Minibinder variants against the ImmA/IrrE family metallo-endopeptidase of Kocuria rhizophila

Target, ImmA/IrrE family metallo-endopeptidase from Kocuria rhizophila (possibly a single domain of it): MHEPFDPWQWAADHGTPIRQARLEHARGYTDGHTIWLDDAHTAAEARCTLTHEIVHLCNGHRTHQPPKEEWRVRAATARLLIPDVTWIRDWPGTVWELADELDVTPEVIRDRVRVWERTRT

Starting minibinder, the first parent: MPLDEGERRLYRIKYTDPDGDEYELDITAPGPSRNGIFLPPDDDDDDDDDDFVVMMSGDTVTIYDGDDVIEYEIVDEYEEDGNWNVESERIR

Co-folded model of the target and the binder:
């Protein structure tokens, strides 16, 4: 069983500065050196957004990406945060109950489901 | 000499599956370090078959391939044919 990605630890290990501020048009962004997170968020939202921005950063994304590339980043985020597919496959409850259990947003759960469904086809 | 911040390098990750078959994955990584989380190459193909994520950290390569998470230990690295080759062996 693989541990979920820890974006706070990753950023600390790599010396990536994280700043929190009121962002008008985004939940987070990166310029390739620093990651900014919107300060109006839950812990789960921050964790998911930080992971998303780390993937952007590692792939040289410094500006808005096309929809296909944004999906690839979202899919990677979901895989990193929910590496154990049995949570998706075997969960008997609602999306928001699972999101609470896994400390992610419902959006990340839905993305992980989409990844799982595409793998099966 | 370390790559400068804007330089991209092609990595060829070589690994062996449990049946003994050898495979290669090509990734392109920006920046001066191979440590990071990398997406598959953009090939303009809308096919979902390229859905994988590669994480390289220290001596470990982790490949997220479909629903599988596979860990490899890096056992050799060398430059050949314009690529930085990374040979690995599965550990989990």
């Amino acid at each position: 069983m693989h541990e979920p990605f820890d974006p706070w630890q990753w950023a600390a290990d790599h010396g990536t500065p994280i700043r929190q501020a009121r962002l008008e048009h985004a939940r987070g962004y990166t310029d390739g050196h620093t990651i900014w997170l919107d300060d109006a968020h839950t812990a789960a939202e921050a964790r998911c957004t930080l992971t998303h921005e780390i993937v952007h950063l590692c792939n040289g994304h410094r500006t808005h990406q096309p929809p296909k590339e944004e999906w690839r980043v979202r899919a990677a985020t979901a895989r990193l945060l929910i590496p154990d597919v049995t949570w998706i496959r075997d969960w008997p409850g609602t999306v928001w109950e699972l999101a609470d259990e896994l400390d992610v947003t419902p959006e990340v759960i839905r993305d992980r489901v989409r990844v799982w469904e595409r793998t099966r086809t | 000499m370390p790559l400068d911040e804007g330089e991209r390098r092609l990595y060829r990750i070589k690994y062996t599956d449990p049946d003994g078959d050898e495979y290669e994955l090509d990734i392109t990584a920006p920046g001066p370090s191979r440590n990071g989380i990398f997406l598959p190459p953009d090939d303009d193909d809308d096919d979902d078959d390229d859905d994988f994520v590669v994480m390289m950290s220290g001596d470990t390569v982790t490949i997220y391939d479909g629903d599988d998470v596979i860990e490899y230990e890096i056992v050799d690295e060398y430059e050949e044919d314009g690529n930085w080759n990374v040979e690995s062996e599965r550990i989990r």

The structures and the effects on binding described here all come from computer models, and no experiment has yet checked them.

1. The first variant, p.Glu5Arg/p.Pro30Lys, was predicted to bind about as well as the parent, which therefore stayed in place. In the parent, the binder's Glu5, in a loop, only grazed the target's His33, while Pro30, on strand 2, lay against Cys58, Asn59 and Gly60 of the target. Neither Arg5 nor Lys30 kept a lasting contact, and the backbone hydrogen bond from the binder's Asp45 to the target's Lys68 also disappeared. Since predicted affinity held up without them, these contacts probably contributed little, though one change could have masked the other.

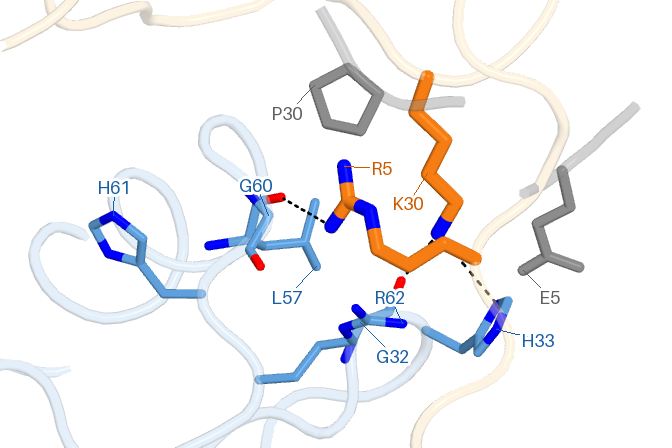
Close-up of p.Glu5Arg/p.Pro30Lys, with the old side chains in gray, the new ones in orange, and the target's Gly32, His33, Leu57, Gly60, His61 and Arg62 in blue. These views use one predicted model apiece and draw its polar contacts as dashes; the text counts only contacts that most of the models share.

2. p.Pro30Tyr/p.Phe38Asp was predicted to diminish binding greatly, and the parent was kept. Tyr30 moved away from the Cys58 to Gly60 stretch of the target, packing on Leu57 instead and hydrogen-bonding through its side chain to the backbone of Gly32. At position 38, on strand 3, both the old Phe and the new Asp made only light contact with the target's Cys58 and Asn59. The binder's Asp67 also lost its salt bridge with the target's Arg112. A likely factor, by inference, is the charge that Asp38 put where an aromatic ring had been, but the two changes were not separated.

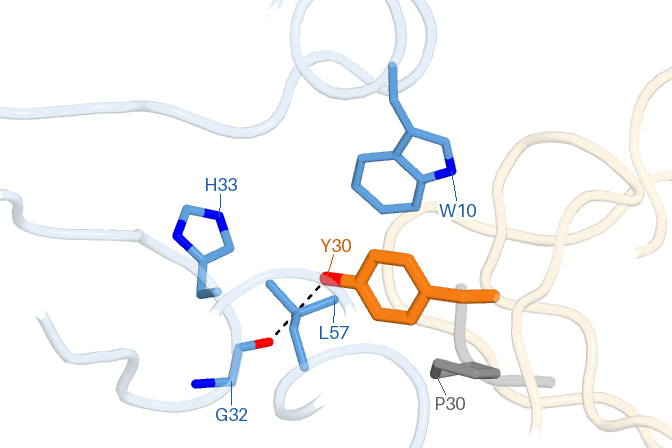
Close-up of p.Pro30Tyr, with the target's Trp10, Gly32, His33 and Leu57.

3. With p.Arg8Met/p.Leu39Ile, predicted affinity was essentially unchanged, so the parent remained. Residue 8, on strand 1, grazed the target's Asn59 as either Arg or Met. Leu39, in a loop, had packed on Val55, Asn59 and Arg72 of the target; Ile39 kept only the packing on Arg72, along with the backbone hydrogen bond to Asn59. Leu and Ile are alike in size and both nonpolar, which may be why the exchange appeared to cost so little.

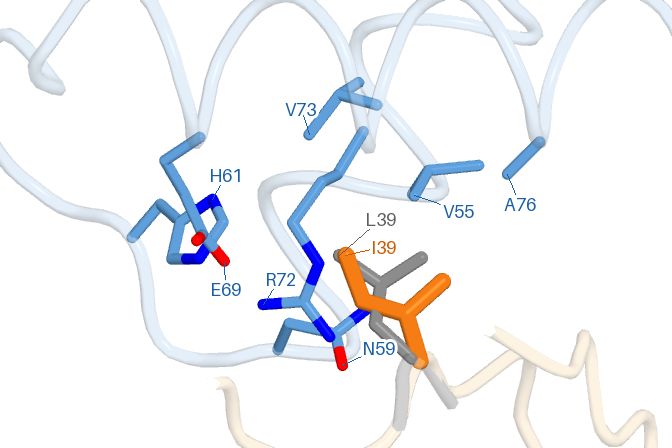
Close-up of p.Leu39Ile, with the target's Val55, Asn59, His61, Glu69, Arg72, Val73 and Ala76.

4. For p.Asp42Ser/p.Tyr64Ala, predicted affinity was lower, and the parent was retained. The loop residue at 42 touched the target only lightly before and after, near Arg72. Tyr64, on strand 5, had covered the target's Arg79 and Leu80, whereas Ala64 just grazed Arg79. Contacts from the binder's Met55 to Phe5, from Val69 to Pro83 and from Asp67 to Arg112 were lost as well. The missing aromatic bulk at 64 probably mattered, although Asp42 had changed too.

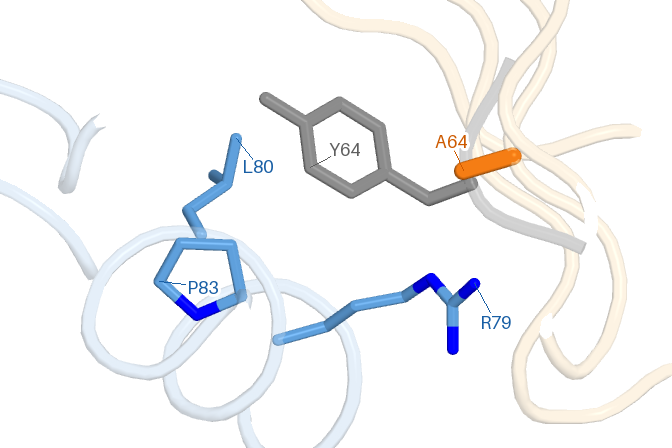
Close-up of p.Tyr64Ala, with the target's Arg79, Leu80 and Pro83.

5. p.Ile37Leu/p.Tyr64Met was also predicted to diminish binding, leaving the parent unchanged. On strand 3, Leu37 reproduced everything Ile37 had done: packing on the target's Phe5 and Leu80, and a backbone hydrogen bond to Asn59. Met64 kept Tyr64's contacts with Arg79 and Leu80 and added Pro83, while the binder's Val69 let go of Pro83. The contacts alone do not account for the drop. One inference is that a flexible nonpolar chain is a poor stand-in for the aromatic ring at 64.

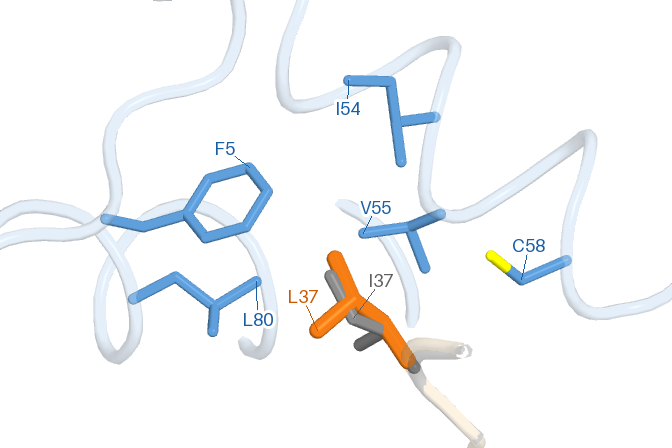
Close-up of p.Ile37Leu, with the target's Phe5, Ile54, Val55, Cys58 and Leu80.

6. The variant p.Arg8Gln/p.Asp51Glu came out level with the parent in predicted affinity and was not carried forward. Gln8 gave up the light touch on the target's Asn59. In the loop at 51, Asp had made a backbone hydrogen bond to the target's Arg79, while Glu only skimmed that residue. Nearby, the binder's Asp49 gained a salt bridge with Lys68 and a backbone hydrogen bond to Arg72. Because Glu keeps the negative charge beside a basic part of the target, the change may have been easy to absorb.

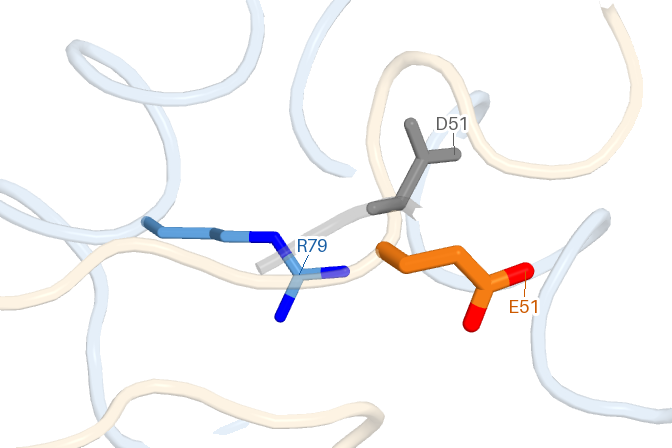
Close-up of p.Asp51Glu, with the target's Arg79.

7. p.Val53Trp/p.Met55Ala was predicted to diminish binding by a large margin, and the parent stayed. Both positions lie on strand 4. Trp53 kept Val53's packing on the target's Ala76 and extended it to Arg79. Met55 had packed on the target's Phe5, but Ala55 made no lasting contact at all. The loss of nonpolar bulk opposite Phe5 is a plausible cause, yet the much larger Trp53 may have done harm of its own.

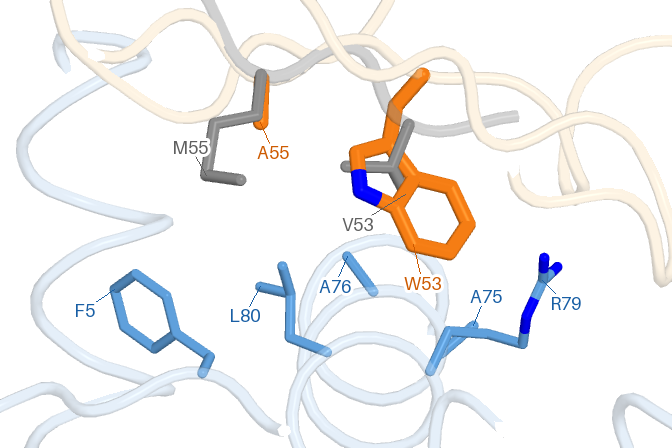
Close-up of p.Val53Trp/p.Met55Ala, with the target's Phe5, Ala75, Ala76, Arg79 and Leu80.

8. p.Met1Gln/p.Val69Ile was predicted to boost binding, and it became the new parent. Gln1, in a loop, came close enough to graze the target's His14, which Met1 had not reached. Ile69, on strand 6, held Val69's packing on His2 and Pro83 but lost the backbone hydrogen bond to His2. Elsewhere, the binder's Glu5 and Asp51 formed salt bridges with the target's Arg62 and Arg72. The slightly larger nonpolar side chain at 69 may have helped, but the gain cannot be assigned to either change.

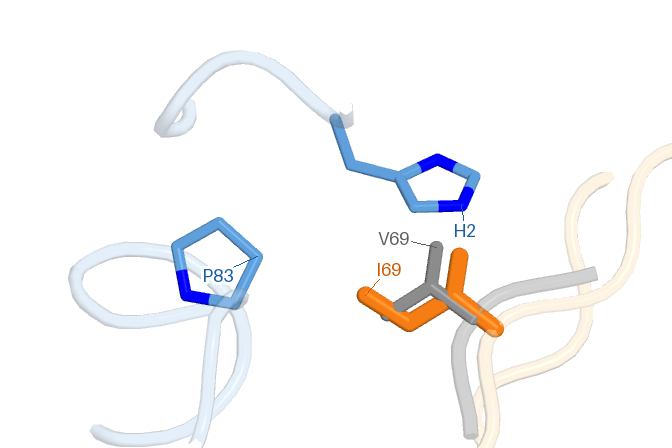
Close-up of p.Val69Ile, with the target's His2 and Pro83.

9. Made on this new parent, p.Phe38Leu/p.Tyr64Val was predicted to weaken binding severely and was dropped. Leu38 still packed on the target's Cys58, as Phe38 had. Val64 lost all lasting contact with Arg79 and Leu80, and the binder's Ile69 came away from Pro83. The small, non-aromatic residue at 64 probably left part of the target uncovered, though the loss of the ring at 38 could have added to the damage.

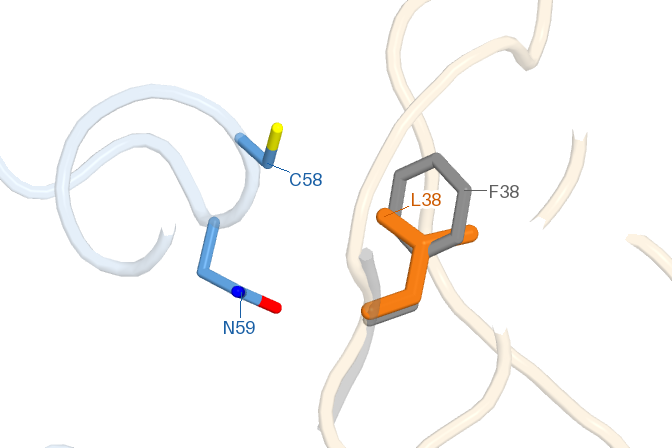
Close-up of p.Phe38Leu, with the target's Cys58 and Asn59.

10. Predicted affinity was lower for p.Arg8Val/p.Asn35Leu, so the parent was kept. Arg8 had lightly touched the target's Cys58 and Asn59, and Val8 made no steady contact. Residue 35, in a loop, grazed His14 as either Asn or Leu. The salt bridge between the binder's Asp51 and the target's Arg72 was also lost, which may explain part of the decline.

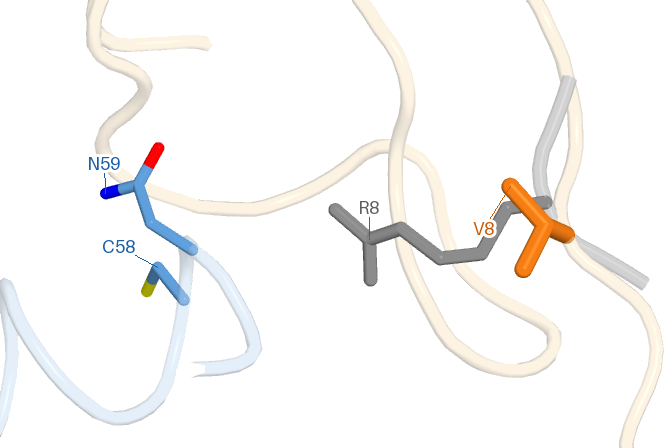
Close-up of p.Arg8Val, with the target's Cys58 and Asn59.

11. p.Asp51His/p.Tyr64Arg was predicted to cut binding heavily, and the parent stayed in use. Asp51 had held the target's Arg72 through a salt bridge and Arg79 through its backbone; His51 packed on Arg118 and Thr119 instead. Arg64 hydrogen-bonded to the backbone of Arg79, but it also sat near the like charges of Arg79 and Arg112. Repulsion there, together with the acidic group missing from 51, is the likely reason.

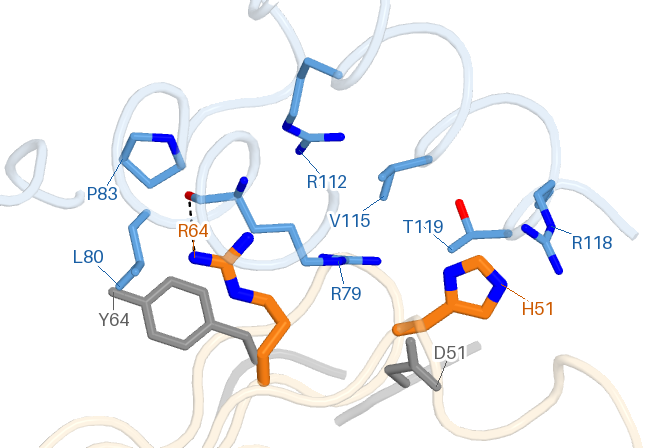
Close-up of p.Asp51His/p.Tyr64Arg, with the target's Arg79, Leu80, Pro83, Arg112, Val115, Arg118 and Thr119.

12. p.Pro40Leu/p.Arg92Asn was predicted to diminish binding, so it was not carried forward. Leu40 preserved Pro40's backbone hydrogen bond to the target's Arg72, and Asn92, in a loop, newly grazed His2. The losses lay elsewhere: the binder's Glu5 released Arg62, Phe38 no longer packed on Cys58, and Gly66 lost its backbone hydrogen bond to Arg79. How the two changes led to those losses is not clear from the contacts.

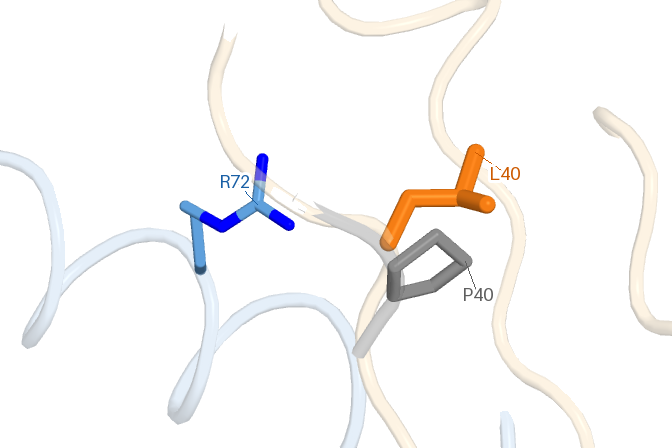
Close-up of p.Pro40Leu, with the target's Arg72.

13. With p.Leu39Tyr/p.Asp51Trp, predicted affinity was again lower, and the parent held its place. Tyr39 kept all of Leu39's contacts and added hydrogen bonds to the target's His61 and Glu69. Trp51 kept the backbone hydrogen bond to Arg79 and packed on Trp71, Ala75 and Arg118, but the salt bridge with Arg72 was gone. More contact did not mean better predicted binding here, perhaps because a neutral ring had replaced a negative charge facing Arg72.

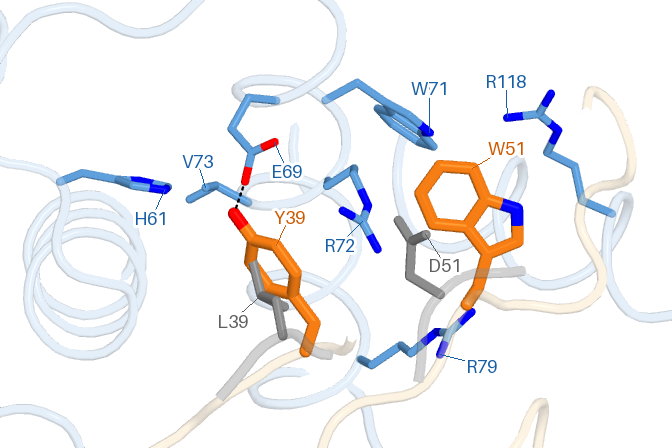
Close-up of p.Leu39Tyr/p.Asp51Trp, with the target's His61, Glu69, Trp71, Arg72, Val73, Arg79 and Arg118.

14. p.Asp50Tyr/p.Glu71Asp was predicted to boost binding and replaced the parent. Asp50, in a loop, had only skimmed the target's Arg118, and Tyr50 made no lasting contact. On strand 6, Asp71 packed on His2 and hydrogen-bonded to it, just as Glu71 had. The listed contacts therefore do not explain the gain; they show only that the shorter acid still served at 71.

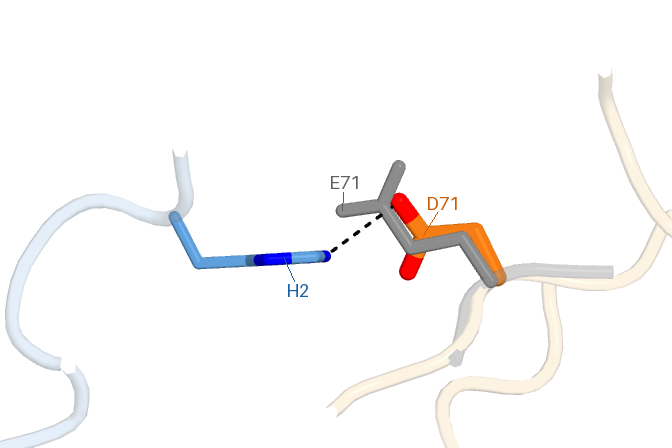
Close-up of p.Glu71Asp, with the target's His2.

15. p.Arg8Tyr/p.Gly66Ala was predicted to diminish binding relative to this newest parent, which was kept. Arg8 had hydrogen-bonded through its side chain to the backbone of the target's Cys58; Tyr8 did the same to Gly60 and packed on it. In the loop at 66, Gly had grazed Arg79 and Thr119, while Ala packed on Thr119. With one hydrogen bond exchanged for another and some packing gained, the contacts give no clear reason for the decline.

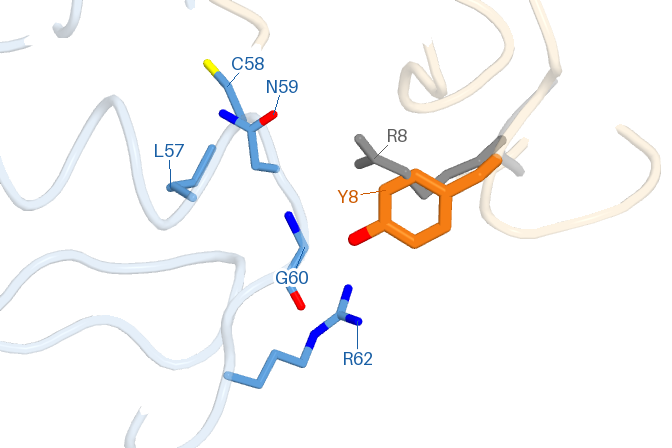
Close-up of p.Arg8Tyr, with the target's Leu57, Cys58, Asn59, Gly60 and Arg62.

16. In p.Arg8Tyr/p.Asp49Leu, the same change at 8 met a different partner, and predicted affinity was again lower than the parent's. This time Tyr8 packed on the target's Gly60 without any hydrogen bond. Leu49, in a loop, lightly touched Arg118, where Asp49 had made no steady contact. The loss of Arg8's hydrogen bond to Cys58 may have contributed, but Asp49's negative charge had gone too.

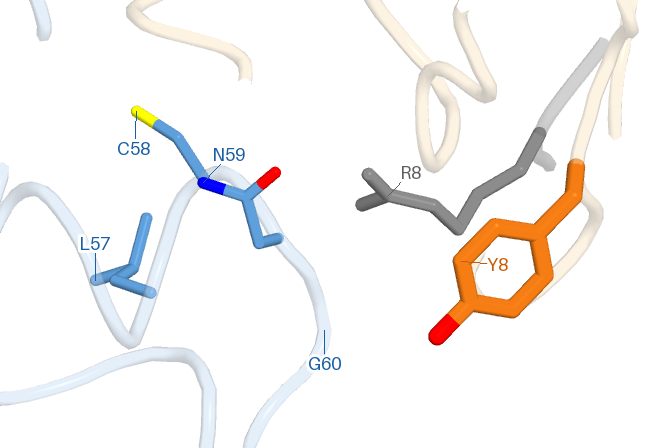
Close-up of p.Arg8Tyr, with the target's Leu57, Cys58, Asn59 and Gly60.

The best design overall was thus the parent from variant 14, which carried p.Met1Gln/p.Asp50Tyr/p.Val69Ile/p.Glu71Asp relative to the start. Its predicted affinity was far higher than that of the starting minibinder.

Final design: QPLDEGERRLYRIKYTDPDGDEYELDITAPGPSRNGIFLPPDDDDDDDDYDFVVMMSGDTVTIYDGDDIIDYEIVDEYEEDGNWNVESERIR

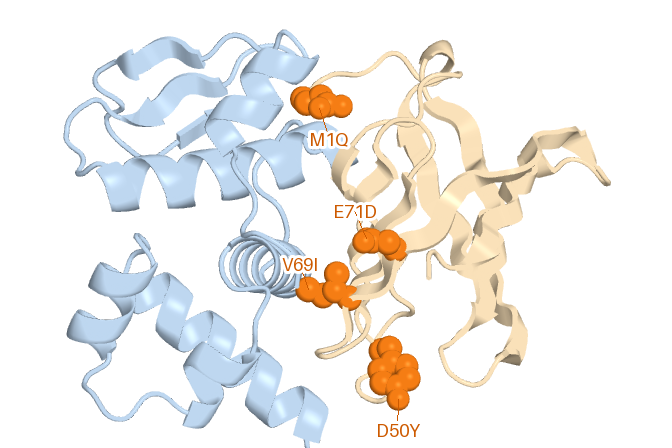
The whole final complex, with the target in pale blue, the binder in pale orange, and the side chains that differ from the start as orange spheres.

What this target wants from a binder

The predictions most consistently favored Tyr at binder position 64, against the target's Arg79 and Leu80. Ala, Met, Val and Arg all fared worse there, although each came with a second change. A broad aromatic side chain seems to suit the site, and a positive charge is best avoided.

Nonpolar side chains were favored around the target's Phe5, Cys58 and Ala76: Ile37, Phe38, Val53 and Met55 in the final model. Both replacements of Phe38 accompanied large predicted losses, as did the joint change at 53 and 55, but no single position was isolated. Leu39 tolerated Ile, while Tyr39 appeared only in a weaker variant.

The target's Lys68, Arg72, Arg79 and Arg112 form a basic surface that suits acidic partners. Asp42 and Asp67 made salt bridges there in the final model. At 51, Glu was tolerated in place of Asp, whereas both variants with a neutral or weakly basic ring lost predicted affinity.

Near the target's His2, the predictions favored Ile69 and Asp71, each seen only alongside another change. Arg8 was replaceable by Met or Gln in the starting design, but Val and Tyr came with losses in later parents, so keeping Arg is the safer choice. Finally, added contacts were a poor guide by themselves: Met64, Tyr39 and Trp51 all gained some, in variants predicted to bind less well.